# Residue replacements in a nanobody designed against a bacterial lyase family enzyme

The target is a bacterial enzyme of the catechol 2,3-dioxygenase-like lactoylglutathione lyase family.

Target sequence: MQIDRVDHFVLTVASIEATCDFYSRVLGMEVVEFAGGRKALAFGVQKINLHQRGKEFEPKALTPTPGSGDFCLISALPLDQVVAHLESCGVDIEEGIVPRTGATGPIRSVYLRDPDQNLIEISEYDAERS

Starting nanobody (both chains are numbered sequentially): EVQLAESGGGLVEPGGSLRLSCAASGRTDRIRRLGWGRQAPGKQRELVATIYKRGYALYVDSVKGRFTISRDNAKNTVYLQMNSLKPEDTAVYYCNARLATEGPYAIDSWGQGTQVTVSS

Modelled complex:
Amino acid sequence: MQIDRVDHFVLTVASIEATCDFYSRVLGMEVVEFAGGRKALAFGVQKINLHQRGKEFEPKALTPTPGSGDFCLISALPLDQVVAHLESCGVDIEEGIVPRTGATGPIRSVYLRDPDQNLIEISEYDAERS
Amino acid sequence: EVQLAESGGGLVEPGGSLRLSCAASGRTDRIRRLGWGRQAPGKQRELVATIYKRGYALYVDSVKGRFTISRDNAKNTVYLQMNSLKPEDTAVYYCNARLATEGPYAIDSWGQGTQVTVSS
Repeated sequence: MQIDRVDHFVLTVASIEATCDFYSRVLGMEVVEFAGGRKALAFGVQKINLHQRGKEFEPKALTPTPGSGDFCLISALPLDQVVAHLESCGVDIEEGIVPRTGATGPIRSVYLRDPDQNLIEISEYDAERS
Repeated sequence: EVQLAESGGGLVEPGGSLRLSCAASGRTDRIRRLGWGRQAPGKQRELVATIYKRGYALYVDSVKGRFTISRDNAKNTVYLQMNSLKPEDTAVYYCNARLATEGPYAIDSWGQGTQVTVSS
């Protein structure tokens, strides 16, 4: 058995509209529609499928909970440009860029929250290792 | 609820230097980062430099290498050292504080501004 990569995951959200607005405007993800009106957020070769709290599609997580997400996204752009963009969007950044450990080596990261208070880490691998 | 007091503006010749200072008071526990913006006549206000509590600083390209932002966390004071000043740096300079909220967005608080004029 050999898993290659994450294809997609699901967020259950309080408001699909607010989530789509935030992720498209702030994170540059594309809002896509599939399967008769379901929404997803596309980026790179992955997506995040969205469930409306209380109207989740089956099969679903046992305890679908807005705000339980905590994940890291790798930026295609230098992290200083990411911070400048987040600043221009008015996003609350508690700390500037900080060093962290990624899956394959050291990263630099910035943290933000989405409308449901999910924790989003945006990261860049060190240039000499990526 | 956060008050910002700027000082250090003035008239200077091209190539000169000025040091701006801004003291924050009030609900300073909400401050995520401090910064400086500027507004030239007939233009929109732009942020020129920001600095986070741990010292991460960001500059616009037009001032990189000439301006240096710093902060004194104990005094809740931010400084802007402006070197190699050019006539295009002429503007009202505003202290900025970005304040935490309970949502994904922060809010900005701005000082009253201090005039910087660069002319021969």

Every structure and binding outcome described here comes from computation, not from experiment.

Round 1. The starting design, which is the first reference, receives asparagine in place of Arg98 and serine in place of Thr101, both in CDR3. The pair is predicted to be strongly deleterious. Arg98 forms a salt bridge with target Glu87 and hydrogen-bonds to its backbone, whereas Thr101 only grazes target Asp92. The variant cannot be placed reliably, and the lost charge pair is the likelier cause.

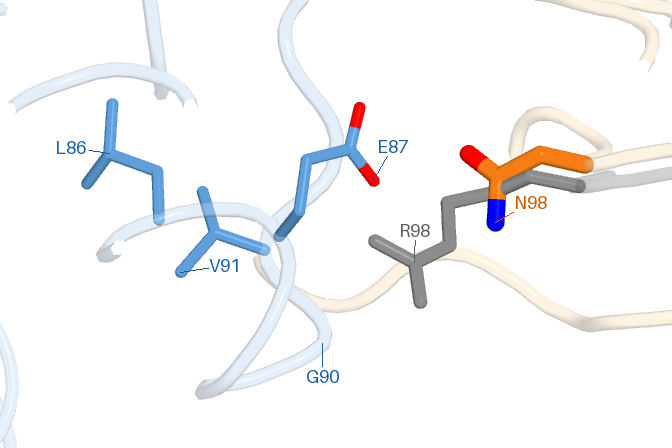
Asparagine in place of Arg98 near target Glu87, Gly90 and Val91, with the old side chain gray, the new one orange and target residues blue. Throughout, dashed lines are the polar contacts of just the one model drawn; some don't hold up in repeat predictions, and the text doesn't count them.

Round 2. Tyrosine in place of Arg33 (CDR1) and glutamate in place of Pro104 (CDR3) are predicted to weaken binding greatly. In the reference, Arg33 also pairs with target Glu87, while Pro104 rests against target Phe22, Asp114 and Pro115. No dependable binding mode emerges, plausibly because the edits remove a salt bridge and bring a carboxylate toward an acidic residue.

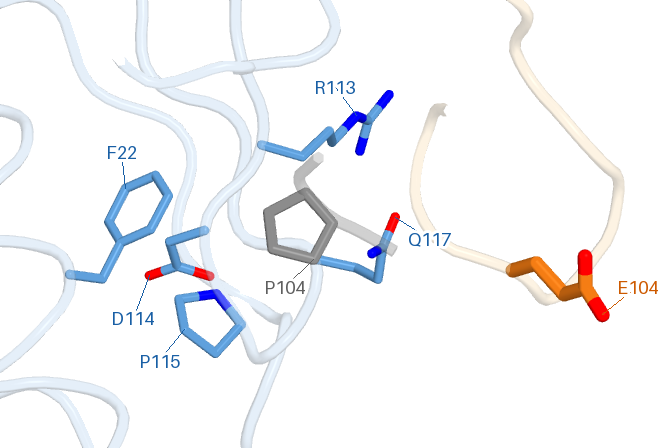
Glutamate in place of Pro104, overlaid on the reference pose beside target Phe22, Asp114 and Pro115.

Round 3. With histidine in place of Tyr52 (CDR2) and glycine in place of Pro104, the predicted effect is strongly negative. Tyr52 hydrogen-bonds to target Glu87 and lies against Ile93, Glu95 and Gly96. Both replacements reduce the surface available for packing, and glycine may also loosen CDR3, but the variant's position is too uncertain to confirm either explanation.

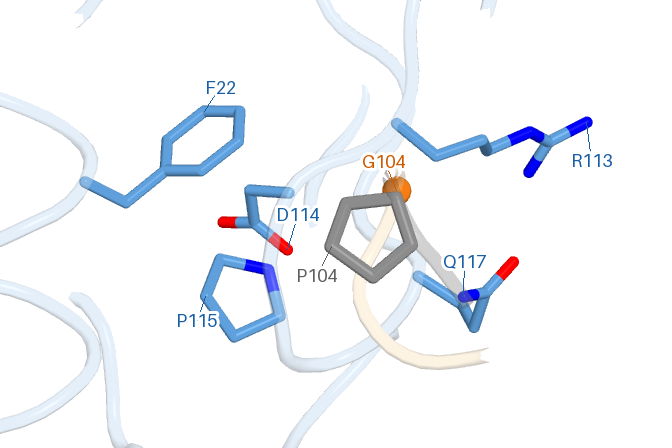
Glycine in place of Pro104, with target Phe22, Asp114 and Pro115.

Round 4. Glutamate in place of Gly103 and asparagine in place of Tyr105, both in CDR3, are predicted to be severely damaging. Tyr105 packs against target Phe22, Arg25, Gly90 and Val91 and hydrogen-bonds to Arg25, whereas the smaller asparagine only skims the surface. Position 103 makes little contact before or after, so the missing ring is the more obvious explanation. Binder Arg54 also approaches target Arg100, a possible repulsion.

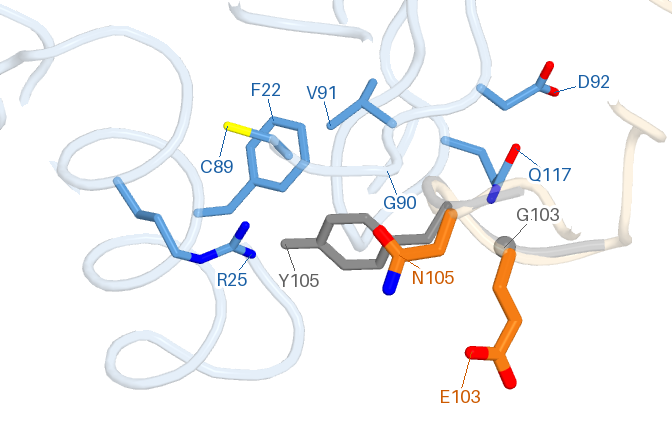
Asparagine in place of Tyr105 and glutamate in place of Gly103, with target Phe22, Arg25 and Gln117.

Round 5. Arginine in place of Tyr56 (CDR2) and leucine in place of Tyr105 have a large negative predicted effect. Tyr56 hydrogen-bonds to target Asp80 and covers Val83, Gly96 and Ile97, a largely nonpolar patch that may suit arginine poorly. Both aromatic rings are removed together, and the variant's contacts cannot be assigned with confidence.

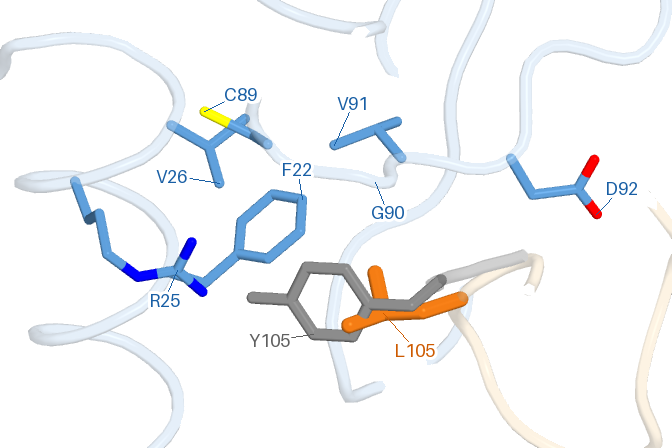
Leucine in place of Tyr105, superimposed on the reference pose near target Phe22, Arg25 and Val91.

Round 6. Combining aspartate in place of Tyr56 with asparagine in place of Arg98 is predicted to be highly deleterious. The complex has no trustworthy arrangement. Judging from the reference, aspartate would face the like charge of target Asp80, while target Glu87 would lose a positive partner.

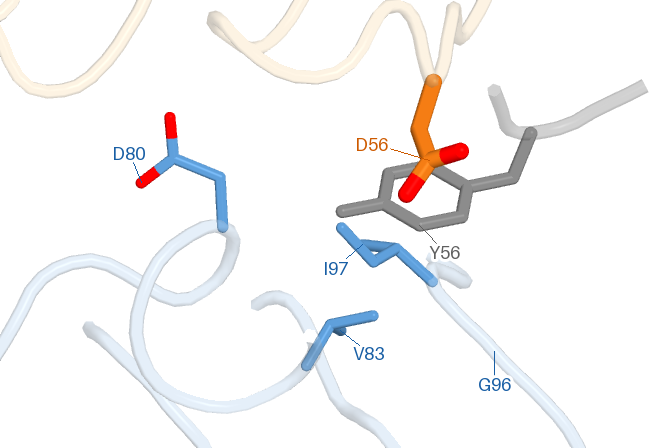
Aspartate in place of Tyr56, with target Asp80, Val83, Gly96 and Ile97.

Round 7. Serine in place of Arg98 and isoleucine in place of Tyr105 are predicted to weaken binding sharply. Serine cannot form the salt bridge to target Glu87, and branched isoleucine is probably a poor substitute for a flat ring beside target Phe22. The binder's placement is again uncertain, and the two effects cannot be separated.

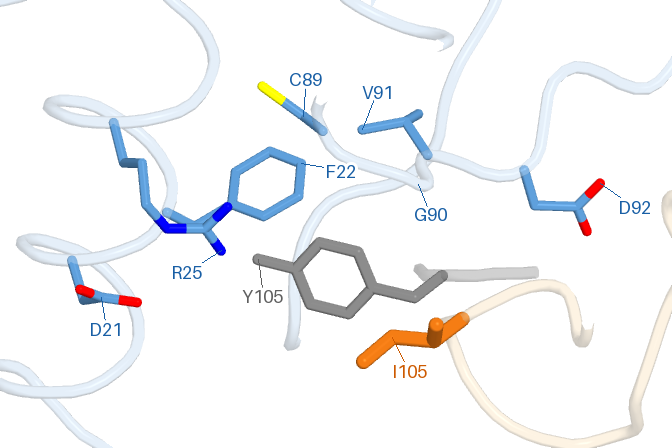
Isoleucine in place of Tyr105, overlaid on the reference pose near target Phe22, Arg25 and Val91.

Round 8. Leucine in place of Tyr56 and phenylalanine in place of Tyr105 are predicted to be tolerated, without displacing the reference. Leu56 still meets target Val83 and Ile97, and Phe105 still meets target Phe22, Gly90 and Val91. The hydrogen bonds to target Asp80 and Arg25 disappear, as do some contacts elsewhere, including the salt bridge from binder Arg32 to target Glu94. Nonpolar packing therefore appears to matter more than either tyrosine hydroxyl.

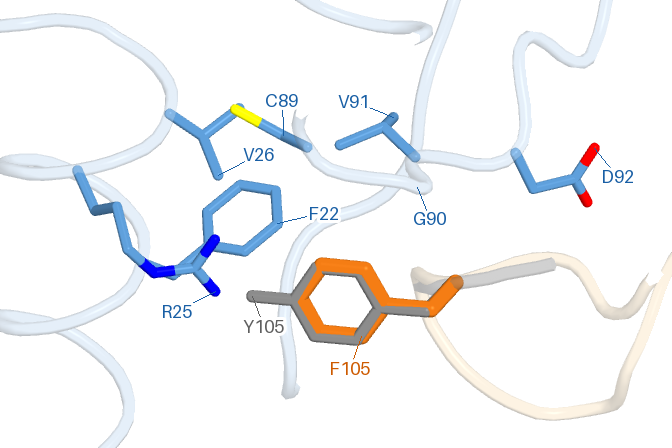
Phenylalanine in place of Tyr105, with target Phe22, Arg25, Gly90 and Val91.

Round 9. Lysine in place of Arg54 (CDR2) and glycine in place of Ala106 (CDR3) are predicted to be beneficial, and this variant becomes the reference. Lys54 keeps the salt bridge to target Glu95 and adds packing against it. Gly106 gives up contact with target Asp92 but retains the backbone hydrogen bond to Gly90. Binder Arg98 now lies against target Gly90 and hydrogen-bonds to the Val91 backbone. Removing the methyl group may allow this adjustment, although neither replacement is tested alone.

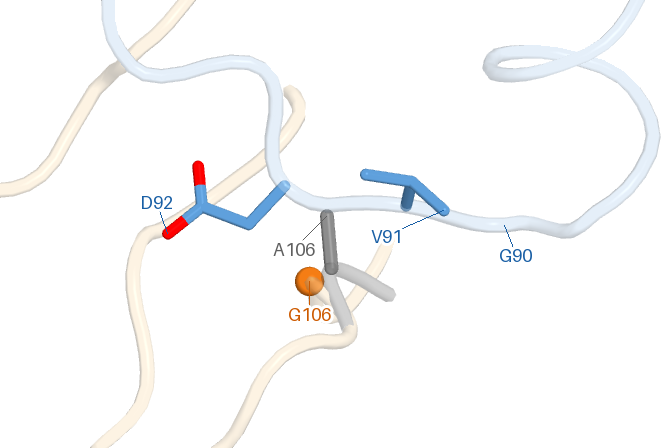
Glycine in place of Ala106, with target Gly90, Val91 and Asp92.

Round 10. For phenylalanine in place of Tyr56 and threonine in place of Leu58, both in CDR2, the predicted effect is negative. Phe56 stays on target Val83 and Ile97 but cannot hydrogen-bond to Asp80. Leu58 covers target Val83 and Ala84, whereas threonine only brushes Val83. A small polar side chain may be ill suited to this nonpolar helix surface.

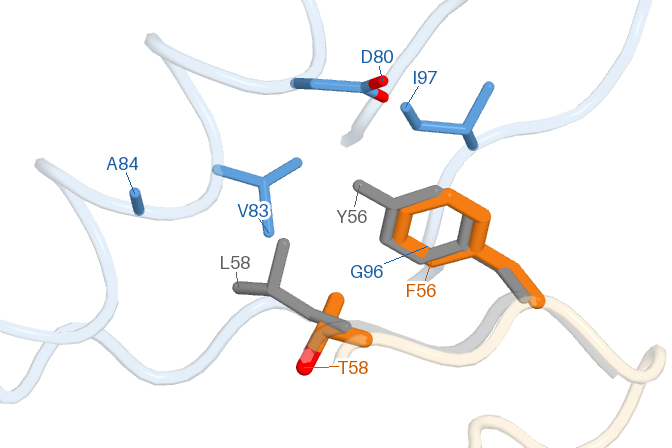
Phenylalanine in place of Tyr56 and threonine in place of Leu58, with target Asp80, Val83 and Ala84.

Round 11. Glycine in place of Arg98 and valine in place of Pro104 are predicted to be very damaging. Glycine removes the side chain that reaches target Glu87, Gly90 and Val91. Valine is nonpolar but lacks the proline ring, which may shape the loop for its backbone hydrogen bond to target Asp92. No reliable complex is available to check this.

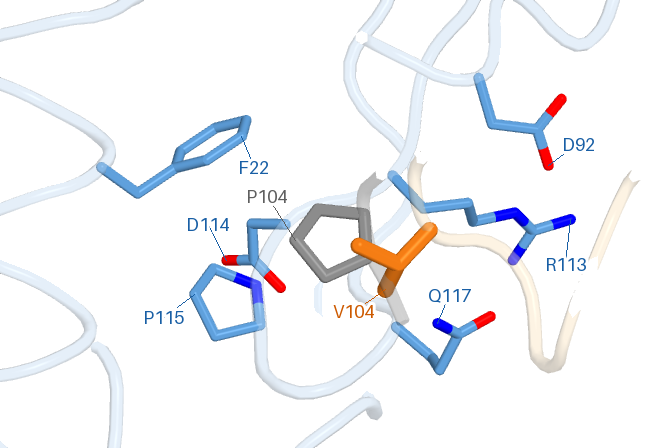
Valine in place of Pro104, set onto the reference pose beside target Phe22, Asp92 and Pro115.

Round 12. Arginine in place of Lys54, together with phenylalanine in place of Tyr56, is predicted to be neutral, so the reference stands. Arg54 pairs with target Glu95 and also touches Val98. Phe56 packs against target Asp80, Val83 and Ile97 without the hydrogen bond. Unless the two edits offset each other, this points to Thr58 as the liability in round 10 and Gly106 as the gain in round 9.

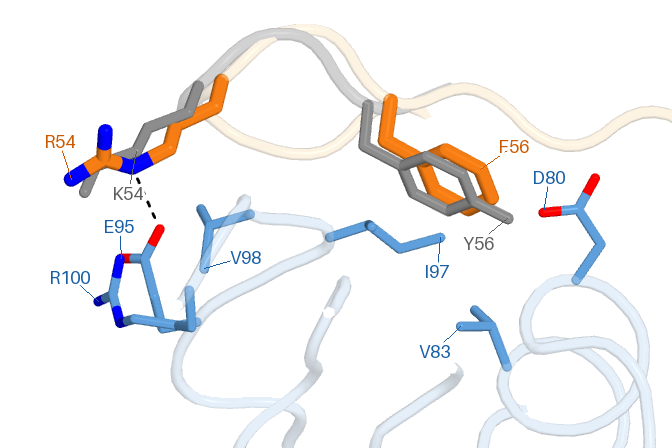
Phenylalanine in place of Tyr56 and arginine in place of Lys54, with target Asp80, Val83, Glu95 and Val98.

Round 13. Isoleucine in place of both Gly103 and Pro104 is predicted to weaken binding severely. Gly103 hardly contacts the target, but Pro104 fits against target Phe22, Asp114 and Pro115. Adjacent bulky, branched residues may distort this part of CDR3, though the variant yields no convincing geometry.

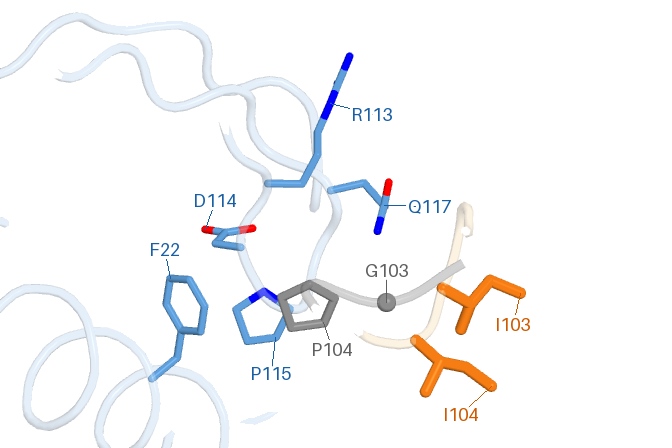
Isoleucine in place of Pro104 and Gly103, overlaid on the reference pose near target Phe22, Pro115 and Gln117.

Round 14. Methionine in place of Tyr52 and arginine in place of Leu58 are predicted to be deleterious. Met52 keeps contact with target Ile93 but loses Gly96 and the hydrogen bond to Glu87. Arg58 preserves the packing on target Val83 and Ala84 and adds a hydrogen bond to the Asp80 backbone, while binder Tyr56 loses contact with Val83. The losses apparently outweigh the new bond.

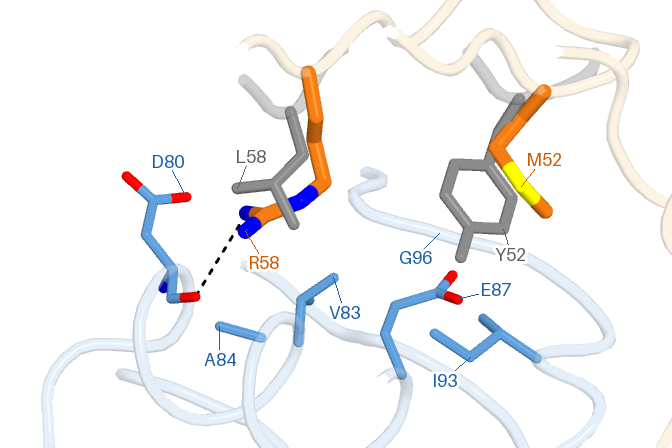
Arginine in place of Leu58 and methionine in place of Tyr52, with target Asp80, Val83, Glu87 and Ile93.

Round 15. With asparagine in place of Arg32 (CDR1) and isoleucine in place of Leu58, the predicted effect is neutral and the reference is kept. Arg32 forms salt bridges with target Asp92 and Glu94, whereas asparagine hydrogen-bonds to the first and rests against the second. Ile58 scarcely reaches target Val83, and binder Tyr105 loses its packing on target Phe22 and its hydrogen bond to Arg25. The contacts do not explain why these losses cost so little.

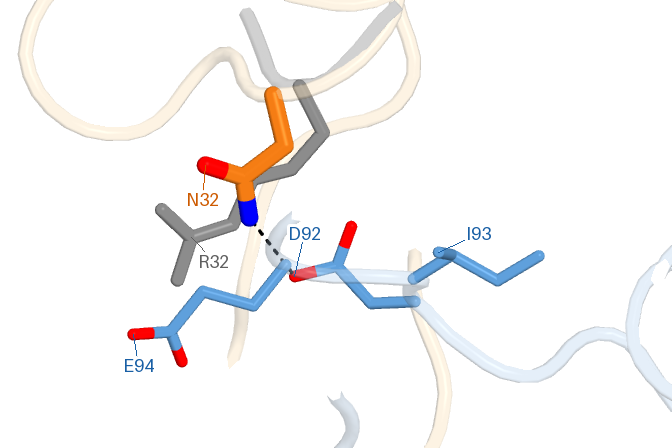
Asparagine in place of Arg32, with target Asp92, Ile93 and Glu94.

Round 16. Asparagine in place of both Arg32 and Tyr52 is predicted to weaken binding. Asn32 again hydrogen-bonds to target Asp92. Asn52 bonds to the backbone of target Gly96 but loses the ring's packing and the hydrogen bond to Glu87. Because Asn32 is tolerated in round 15, position 52 is the more probable source of the decline.

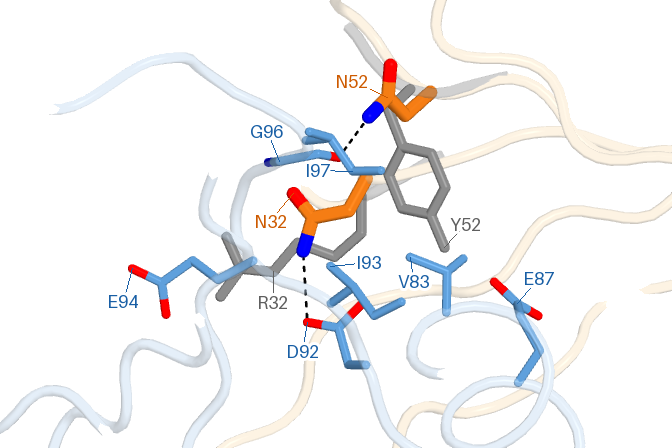
Asparagine in place of Arg32 and Tyr52, with target Glu87, Asp92, Ile93 and Gly96.

Round 17. Arginine in place of Lys53 and glycine in place of Lys54, both in CDR2, are predicted to be damaging. Neither residue at position 53 makes a lasting contact with the target. Glycine at 54 gives up the salt bridge and packing with target Glu95, which suggests that a long, positive side chain is useful here.

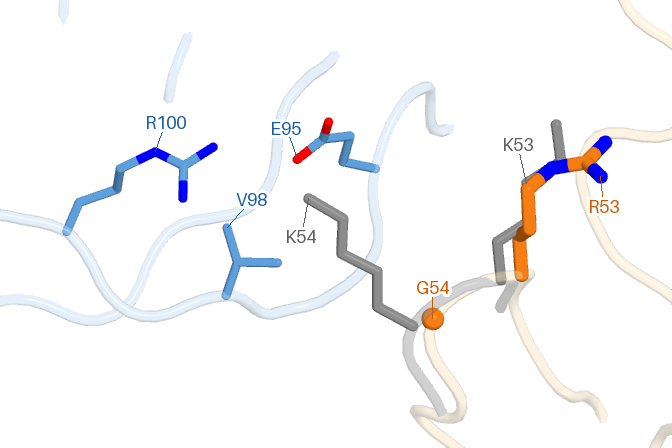
Glycine in place of Lys54 and arginine in place of Lys53, with target Glu95, Val98 and Arg100.

Round 18. Threonine in place of Ala57 (CDR2) and glycine in place of Glu102 (CDR3) are predicted to be advantageous, and both are carried forward. Position 57 has no persistent target contact, and position 102 keeps its backbone hydrogen bond to target Gln117, so the contacts leave the gain unexplained. Removing a negative charge near an acidic surface may help, as may a change in either loop's flexibility.

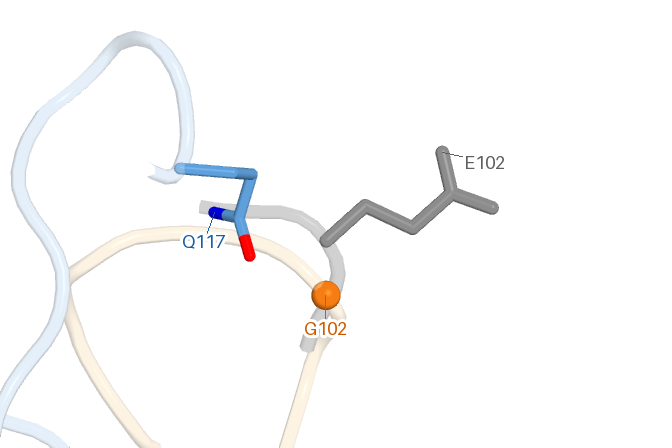
Glycine in place of Glu102, with target Gln117.

The best design overall is that of round 18, which carries Lys54, Thr57, Gly102 and Gly106. Together these replacements are predicted to be strongly beneficial relative to the start, and the interface is modelled with confidence.

Final nanobody: EVQLAESGGGLVEPGGSLRLSCAASGRTDRIRRLGWGRQAPGKQRELVATIYKKGYTLYVDSVKGRFTISRDNAKNTVYLQMNSLKPEDTAVYYCNARLATGGPYGIDSWGQGTQVTVSS

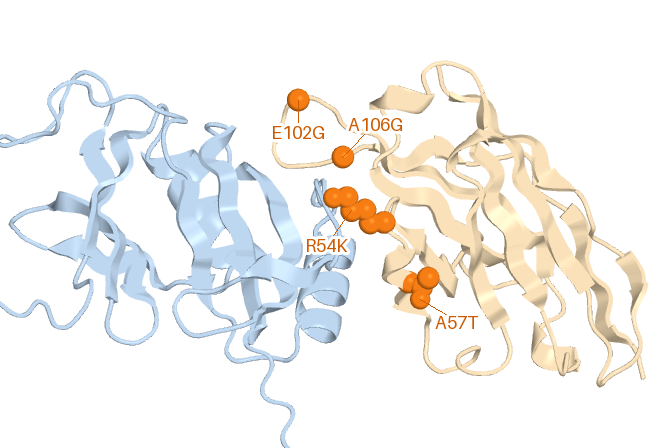
The final complex, with the target pale blue, the binder pale orange and side chains that differ from the start as orange spheres.

Because replacements come in pairs, the preferences of single positions remain inferences. The predictions favor positive side chains facing the target's acidic residues: binder Arg98, and probably Arg33, at Glu87, and lysine or arginine at binder position 54 opposite Glu95. Binder Arg32 pairs with target Asp92 and Glu94, although asparagine can be tolerated there.

For packing, they favor binder Tyr52 against target Ile93, with its hydroxyl reaching Glu87, and binder Pro104 followed by an aromatic ring at 105 beside target Phe22. Binder position 56 accepts tyrosine, phenylalanine or leucine over target Val83 and Ile97, and position 58 accepts leucine or isoleucine. Glycine suits binder positions 102 and 106, which bond to the target through their backbones. The predictions disfavor shortening Arg98, replacing Pro104, removing the rings at 52 or 105, stripping the side chain from 54, and placing a charge at 56 or a small polar residue at 58.